# Designing a minibinder against a GatB/YqeY domain protein

The target was a GatB/YqeY domain-containing protein from Myxococcus, or possibly one domain of it.

Target sequence: MRTMQEWKTTLRAALKDALRTRSAPASAVLREVLAALDNAEAPDVSTAAPPPVEGTIAGSAEGLGSGEVPRLALTPEAVSAIIEREVRERRDAVALYVSLGKNDEANVLRAQLDVLLELQRK

Its binding site was largely helical, and the starting design was a 73-residue minibinder.

Starting binder sequence: SLSIEEIVRLIRSLKPATERRAKERNGSAYFYEELASEGIKKLRSVKSTPDQKKLIEETVGERDELRKKINAQ

The site combined an acidic region, including Glu32, Glu86, Glu89 and Asp92, with a more hydrophobic stretch formed by Ala93, Leu96, Tyr97 and Leu100. The binder met it with two helices and the loop between them. All structures and binding changes described here were computed rather than measured. Each round started from the baseline, the best design up to that point.

## Round 1: Asn26→Phe

Versus the starting design, Asn26→Phe was predicted to bind better. In the binder's loop, Asn26 had hydrogen-bonded to target Glu32. The phenylalanine instead lay against Glu32 and Ala35, and binder Leu14 gained contact with target Ala93. Covering nonpolar surface was probably worth more than the hydrogen bond. The substitution was kept.

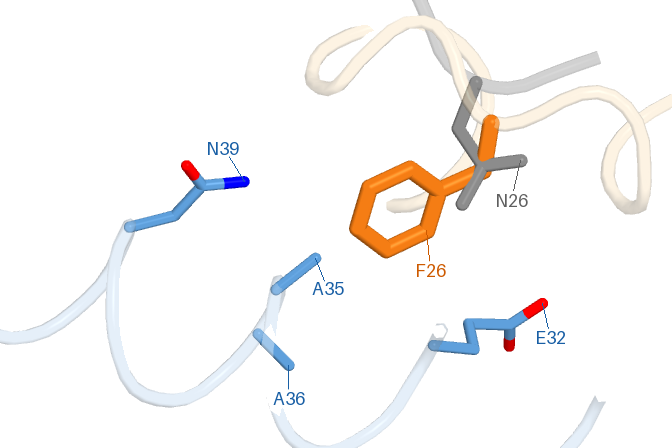
Asn26→Phe, with the old side chain in gray, the new one in orange, and target Glu32, Ala35, Ala36 and Asn39 in blue. Throughout, dashed lines are the polar contacts of just the one model drawn; the text counts only contacts that most of the models share.

## Round 2: Leu35→Phe

Consider Leu35→Phe, which hurt predicted binding badly. On binder helix 2, Leu35 had nestled against target Ala93, Leu96 and Tyr97. Phenylalanine traded Leu96 for Leu109, while binder Ser28 lost its hydrogen bond to target Glu32 and binder Phe31 left Tyr97. The larger, flatter side chain may have disturbed the surrounding fit, and it was dropped.

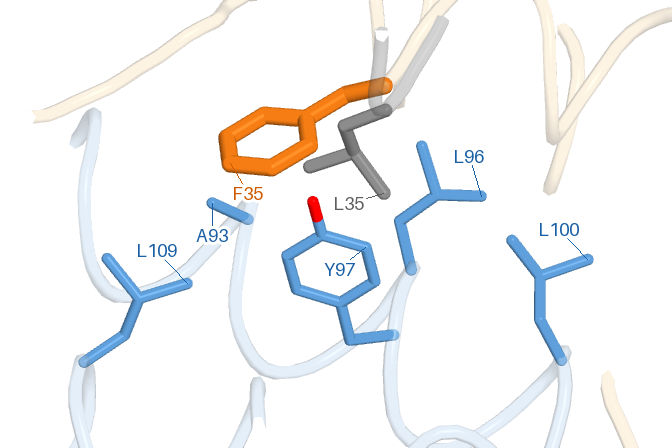
Leu35→Phe beside target Ala93, Leu96, Tyr97, Leu100 and Leu109.

## Round 3: Ser13→Ala/Phe31→Ala

For Ser13→Ala/Phe31→Ala, the computed verdict was an improved binder. Ser13 on helix 1 had hydrogen-bonded to target Asp92, and Phe31 on helix 2 had rested on target Tyr97 and Leu109. The alanines only grazed Asp92 and Tyr97, but binder Leu14 gained contact with target Glu89 and Asp92. Smaller side chains perhaps let helix 1 settle closer, though neither substitution could be credited alone. Both joined the baseline.

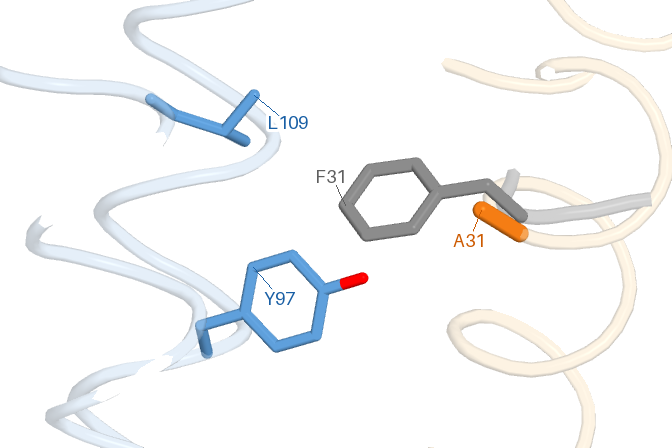
Phe31→Ala with target Tyr97 and Leu109.

## Round 4: Arg21→Val/Lys42→Glu

The modelled grip of Arg21→Val/Lys42→Glu was looser than the baseline's. Arg21 on helix 1 had formed salt bridges with target Glu32, Glu86 and Glu89, whereas valine found no lasting partner. Position 42 touched target Leu100 with either charge, and binder Leu14 and Phe26 lost some packing. Removing the salt bridges seemed the likelier cause, but it was not isolated. The pair was discarded.

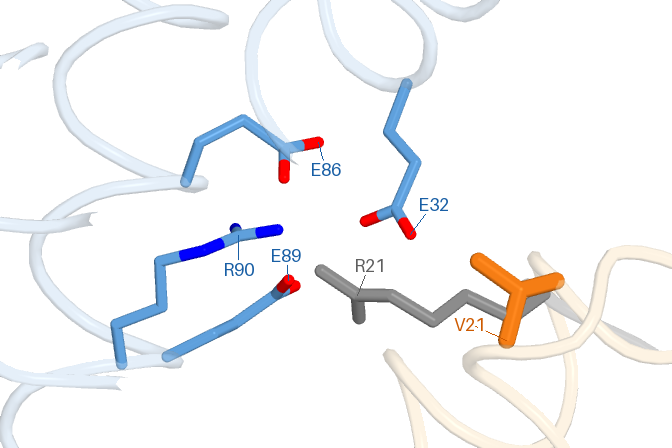
Arg21→Val with target Glu32, Glu86, Glu89 and Arg90.

## Round 5: Leu35→Arg

Against the baseline, Leu35→Arg was predicted to bind far worse. Leucine had covered target Ala93, Leu96 and Tyr97, but the variant could not be placed reliably on the target. Burying a charge on that hydrophobic patch was probably too costly, and leucine stayed.

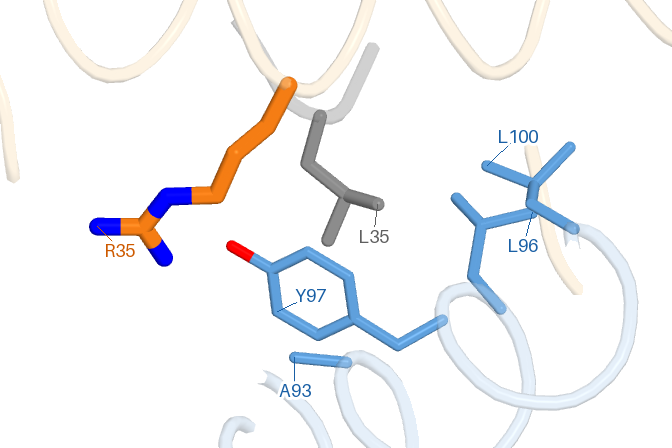
Leu35→Arg, overlaid on the earlier design's pose, with target Ala93, Leu96, Tyr97 and Leu100.

## Round 6: Glu24→Ser/Leu35→Glu

Take Glu24→Ser/Leu35→Glu, which greatly weakened predicted binding. Binder Glu24 had leaned on target Asn39, and Leu35 on the hydrophobic patch. No trustworthy pose emerged, so the new contacts were unknown. A negative charge at position 35 plausibly suited the patch as poorly as a positive one, although Ser24 may have contributed. Neither was kept.

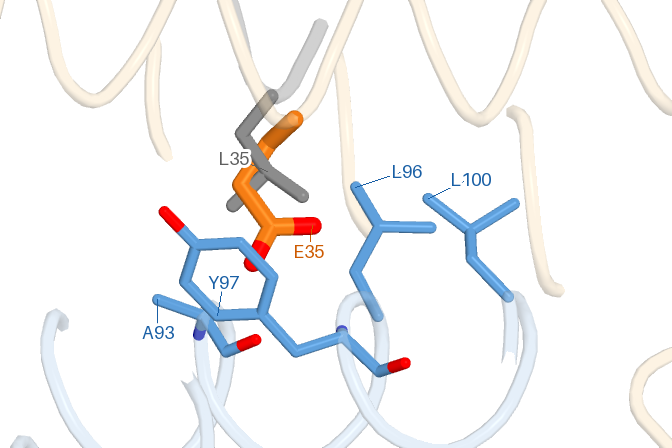
Leu35→Glu, overlaid on the earlier design's pose, with target Ala93, Leu96, Tyr97 and Leu100.

## Round 7: Ala17→Ile

The predicted verdict on Ala17→Ile was a severely impaired binder. This helix 1 position touched target Glu89 before and after, but binder Leu14, about a turn away, lost target Glu89, Asp92 and Ala93. The branched side chain may have propped the helix away from the surface. Alanine was retained.

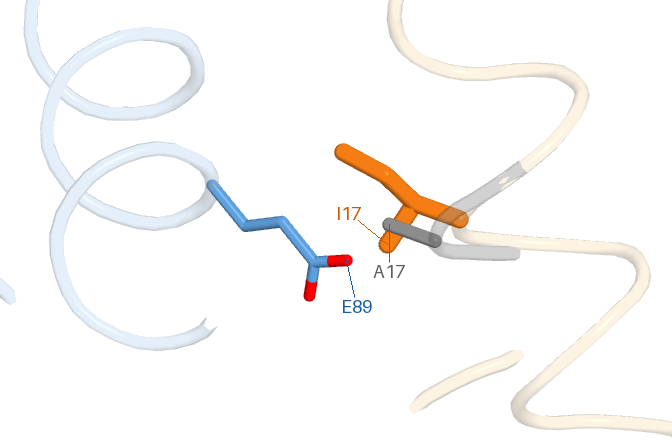
Ala17→Ile next to target Glu89.

## Round 8: Tyr32→Leu

With Tyr32→Leu, the computed grip was about as tight as before. Tyr32 on binder helix 2 had only brushed target Glu89, Arg90 and Ala93, and leucine brushed just Ala93. Such marginal contacts apparently left little to lose. The baseline was unchanged.

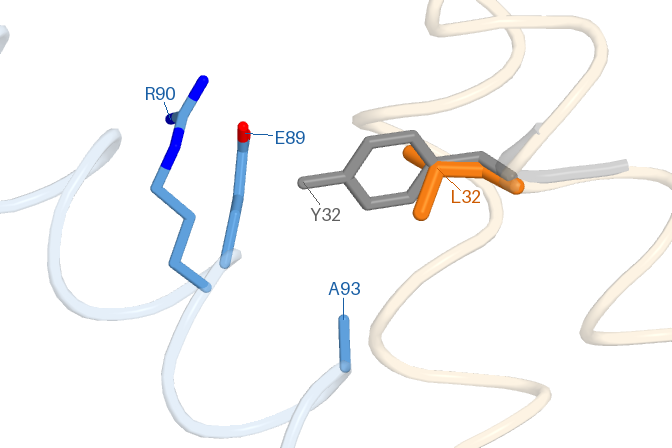
Tyr32→Leu with target Glu89, Arg90 and Ala93.

## Round 9: Ala31→Asn/Tyr32→Leu

Compared with the baseline, Ala31→Asn/Tyr32→Leu was predicted to bind worse. Binder Asn31 skimmed target Tyr97 as alanine had, and position 32 lost its faint contacts. Farther away, binder Arg21 lost its salt bridges to target Glu86 and Glu89. Since Tyr32→Leu alone had been roughly neutral, suspicion fell on Asn31 or the combination, though the local contacts did not explain the effect. The pair was set aside.

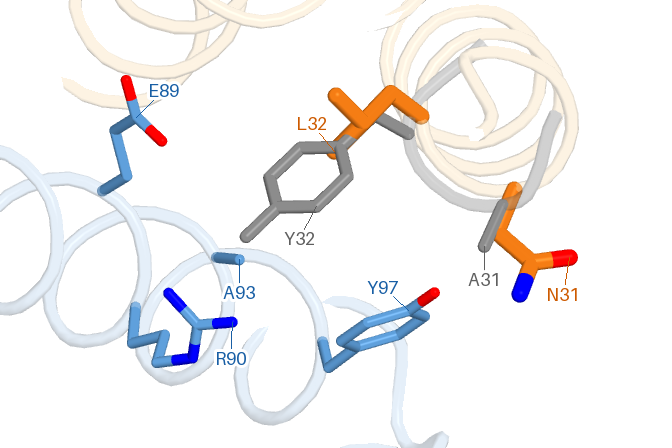
Ala31→Asn/Tyr32→Leu with target Glu89, Arg90, Ala93 and Tyr97.

## Round 10: Leu35→His

Turn to Leu35→His, which sharply reduced modelled binding. Histidine touched and hydrogen-bonded to target Tyr97 but gave up leucine's contacts with Ala93 and Leu96. Binder Glu38 gained contact with Tyr97 and a salt bridge to target Lys102. These additions apparently could not repay the lost hydrophobic packing, and the substitution was dropped.

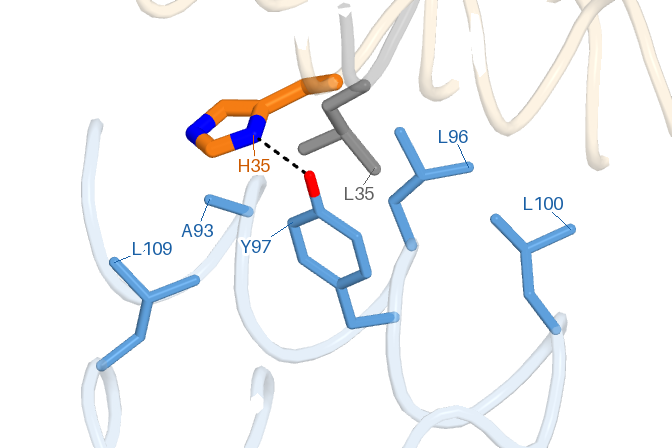
Leu35→His among target Ala93, Leu96, Tyr97, Leu100 and Leu109.

## Round 11: Leu2→Arg/Phe26→Glu

For Leu2→Arg/Phe26→Glu, the prediction was an impaired binder. Near the binder's N-terminus, Leu2 had touched target Ser99, while arginine held no stable contact. Phe26 had covered target Glu32, Ala35 and Ala36, whereas glutamate brought a like charge near Glu32. Binder Ser28 lost its hydrogen bond to Glu32, and binder Leu14 left target Glu89. Repulsion and lost packing were both plausible causes, and neither substitution was kept.

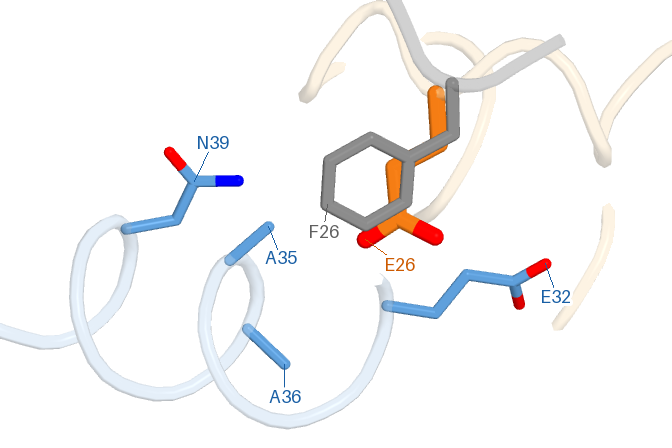
Phe26→Glu with target Glu32, Ala35, Ala36 and Asn39.

## Round 12: Leu14→Lys/Arg21→Trp

The expected grip of Leu14→Lys/Arg21→Trp was far looser than before. Helix 1 gave up both the leucine lying against target Glu89, Asp92 and Ala93 and the arginine bridging the target's glutamates. The variant had no dependable pose, and either change could have been responsible. The baseline stood.

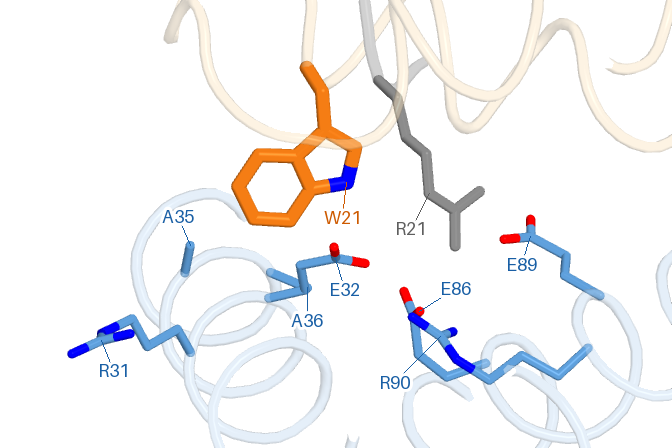
Arg21→Trp with target residues including Glu32, Glu86, Glu89 and Arg90.

## Round 13: Leu35→Phe

Versus a baseline that now carried Ala13 and Ala31, Leu35→Phe was again predicted to bind far worse. This time the ring kept leucine's partners, target Ala93, Leu96 and Tyr97, but the binder shifted. Its Arg25 gained a salt bridge to target Glu32, while its Leu14 left Glu89 and Asp92 and its Arg21 left Glu86. Accommodating the ring seemingly cost helix 1 its fit, and leucine remained.

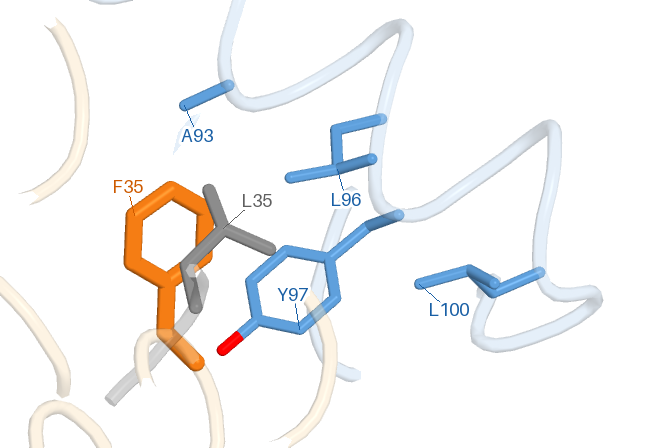
Leu35→Phe with target Ala93, Leu96, Tyr97 and Leu100.

## Round 14: Leu35→Trp/Gly39→Val

Consider Leu35→Trp/Gly39→Val, which did great harm to predicted binding. On helix 2, Leu35 had sat on the hydrophobic patch and Gly39 had scarcely reached target Leu100. With both enlarged, the binder's placement became uncertain. Crowding was a reasonable guess, and the pair was rejected.

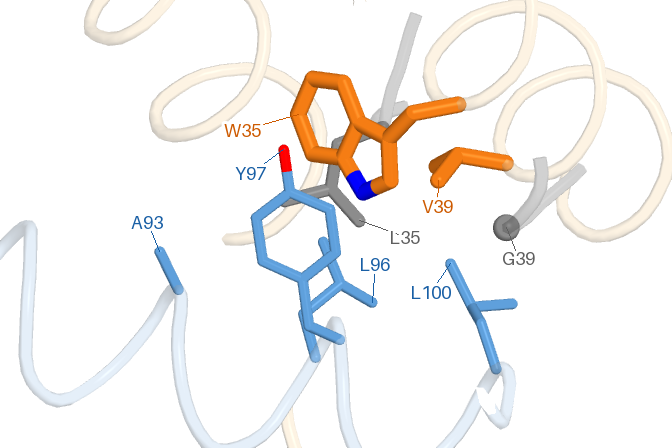
Leu35→Trp/Gly39→Val with target Ala93, Leu96, Tyr97 and Leu100.

## Round 15: Ala17→Phe

The computed verdict on Ala17→Phe was a greatly impaired binder. The ring kept alanine's contact with target Glu89 and added Arg90, and binder Tyr32 settled onto target Ala93. However, binder Leu14 lost target Glu89 and Asp92, and binder Arg20 lost its salt bridge to Glu86. As with isoleucine, bulk here appeared to displace its neighbours, so alanine stayed.

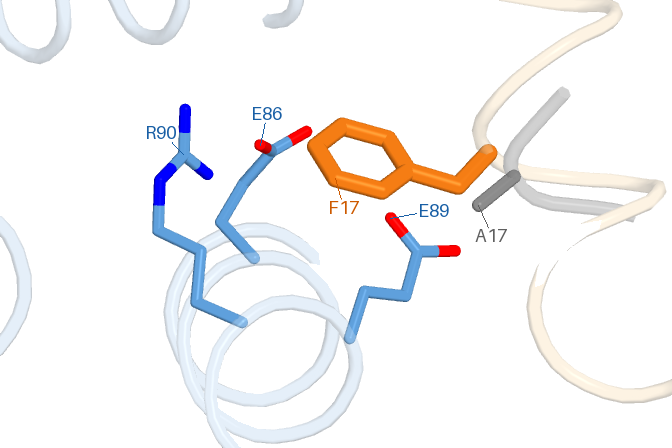
Ala17→Phe with target Glu86, Glu89 and Arg90.

## Round 16: Arg21→Pro/Ser28→Ala

With Arg21→Pro/Ser28→Ala, the modelled grip was much looser. Neither new residue engaged the target steadily, so Arg21's salt bridges and Ser28's hydrogen bond to target Glu32 vanished. Binder Leu14 also slipped off target Glu89 and Asp92. Proline, which lacks a backbone amide hydrogen, may additionally have distorted helix 1. Both were discarded.

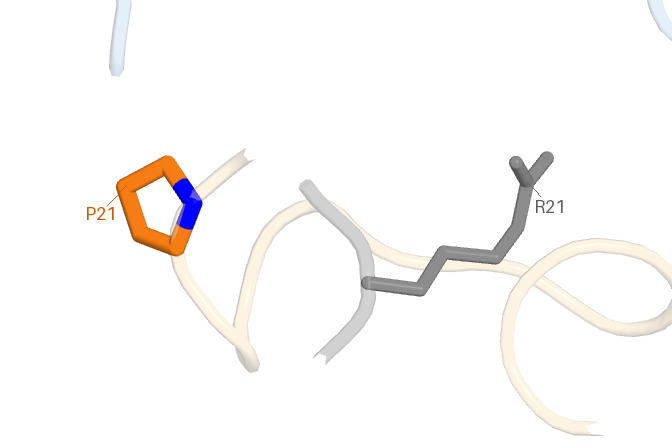
Arg21→Pro, with the old binder overlaid on the new pose and no target residue near enough to draw.

## The final design

The best design overall was Ser13→Ala/Asn26→Phe/Phe31→Ala, reached in round 3. It was predicted to bind better than the start, and its interface was modelled with confidence.

Final binder sequence: SLSIEEIVRLIRALKPATERRAKERFGSAYAYEELASEGIKKLRSVKSTPDQKKLIEETVGERDELRKKINAQ

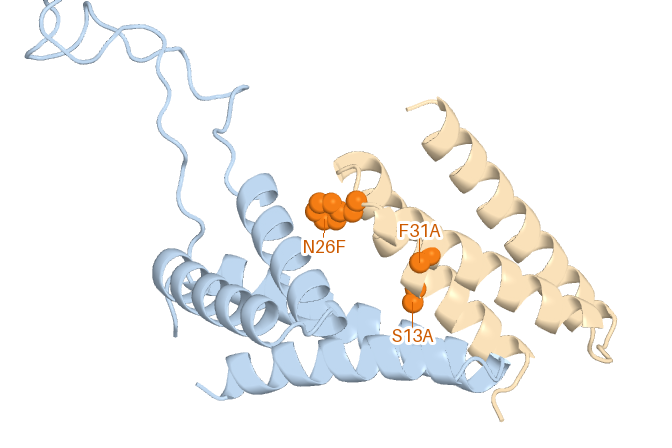
The final complex, with the target in pale blue, the binder in pale orange, and the side chains from Ser13→Ala/Asn26→Phe/Phe31→Ala as orange spheres.

## What this target wanted from a binder

The predictions favored leucine at binder position 35, against target Ala93, Leu96 and Tyr97. Every variant with an aromatic, polar or charged residue there fared far worse, suggesting that shape mattered as well as hydrophobicity. They also favored phenylalanine at position 26, covering target Glu32, Ala35 and Ala36.

Along helix 1, they favored Leu14 lying against target Glu89, Asp92 and Ala93, a small alanine at 17, and a positive Arg21 facing target Glu32, Glu86 and Glu89. Support for Leu14 and Arg21 came only from contacts and paired substitutions, and the alanines at 13 and 31 were likewise favored as a pair. Binder Leu10 added packing and Arg20 added salt bridges, though neither was varied.

The predictions disfavored bulk at 17 or 35, as well as variants that removed Arg21 or placed an acid at 26. A new contact was no guarantee of better predicted binding when established contacts were lost elsewhere.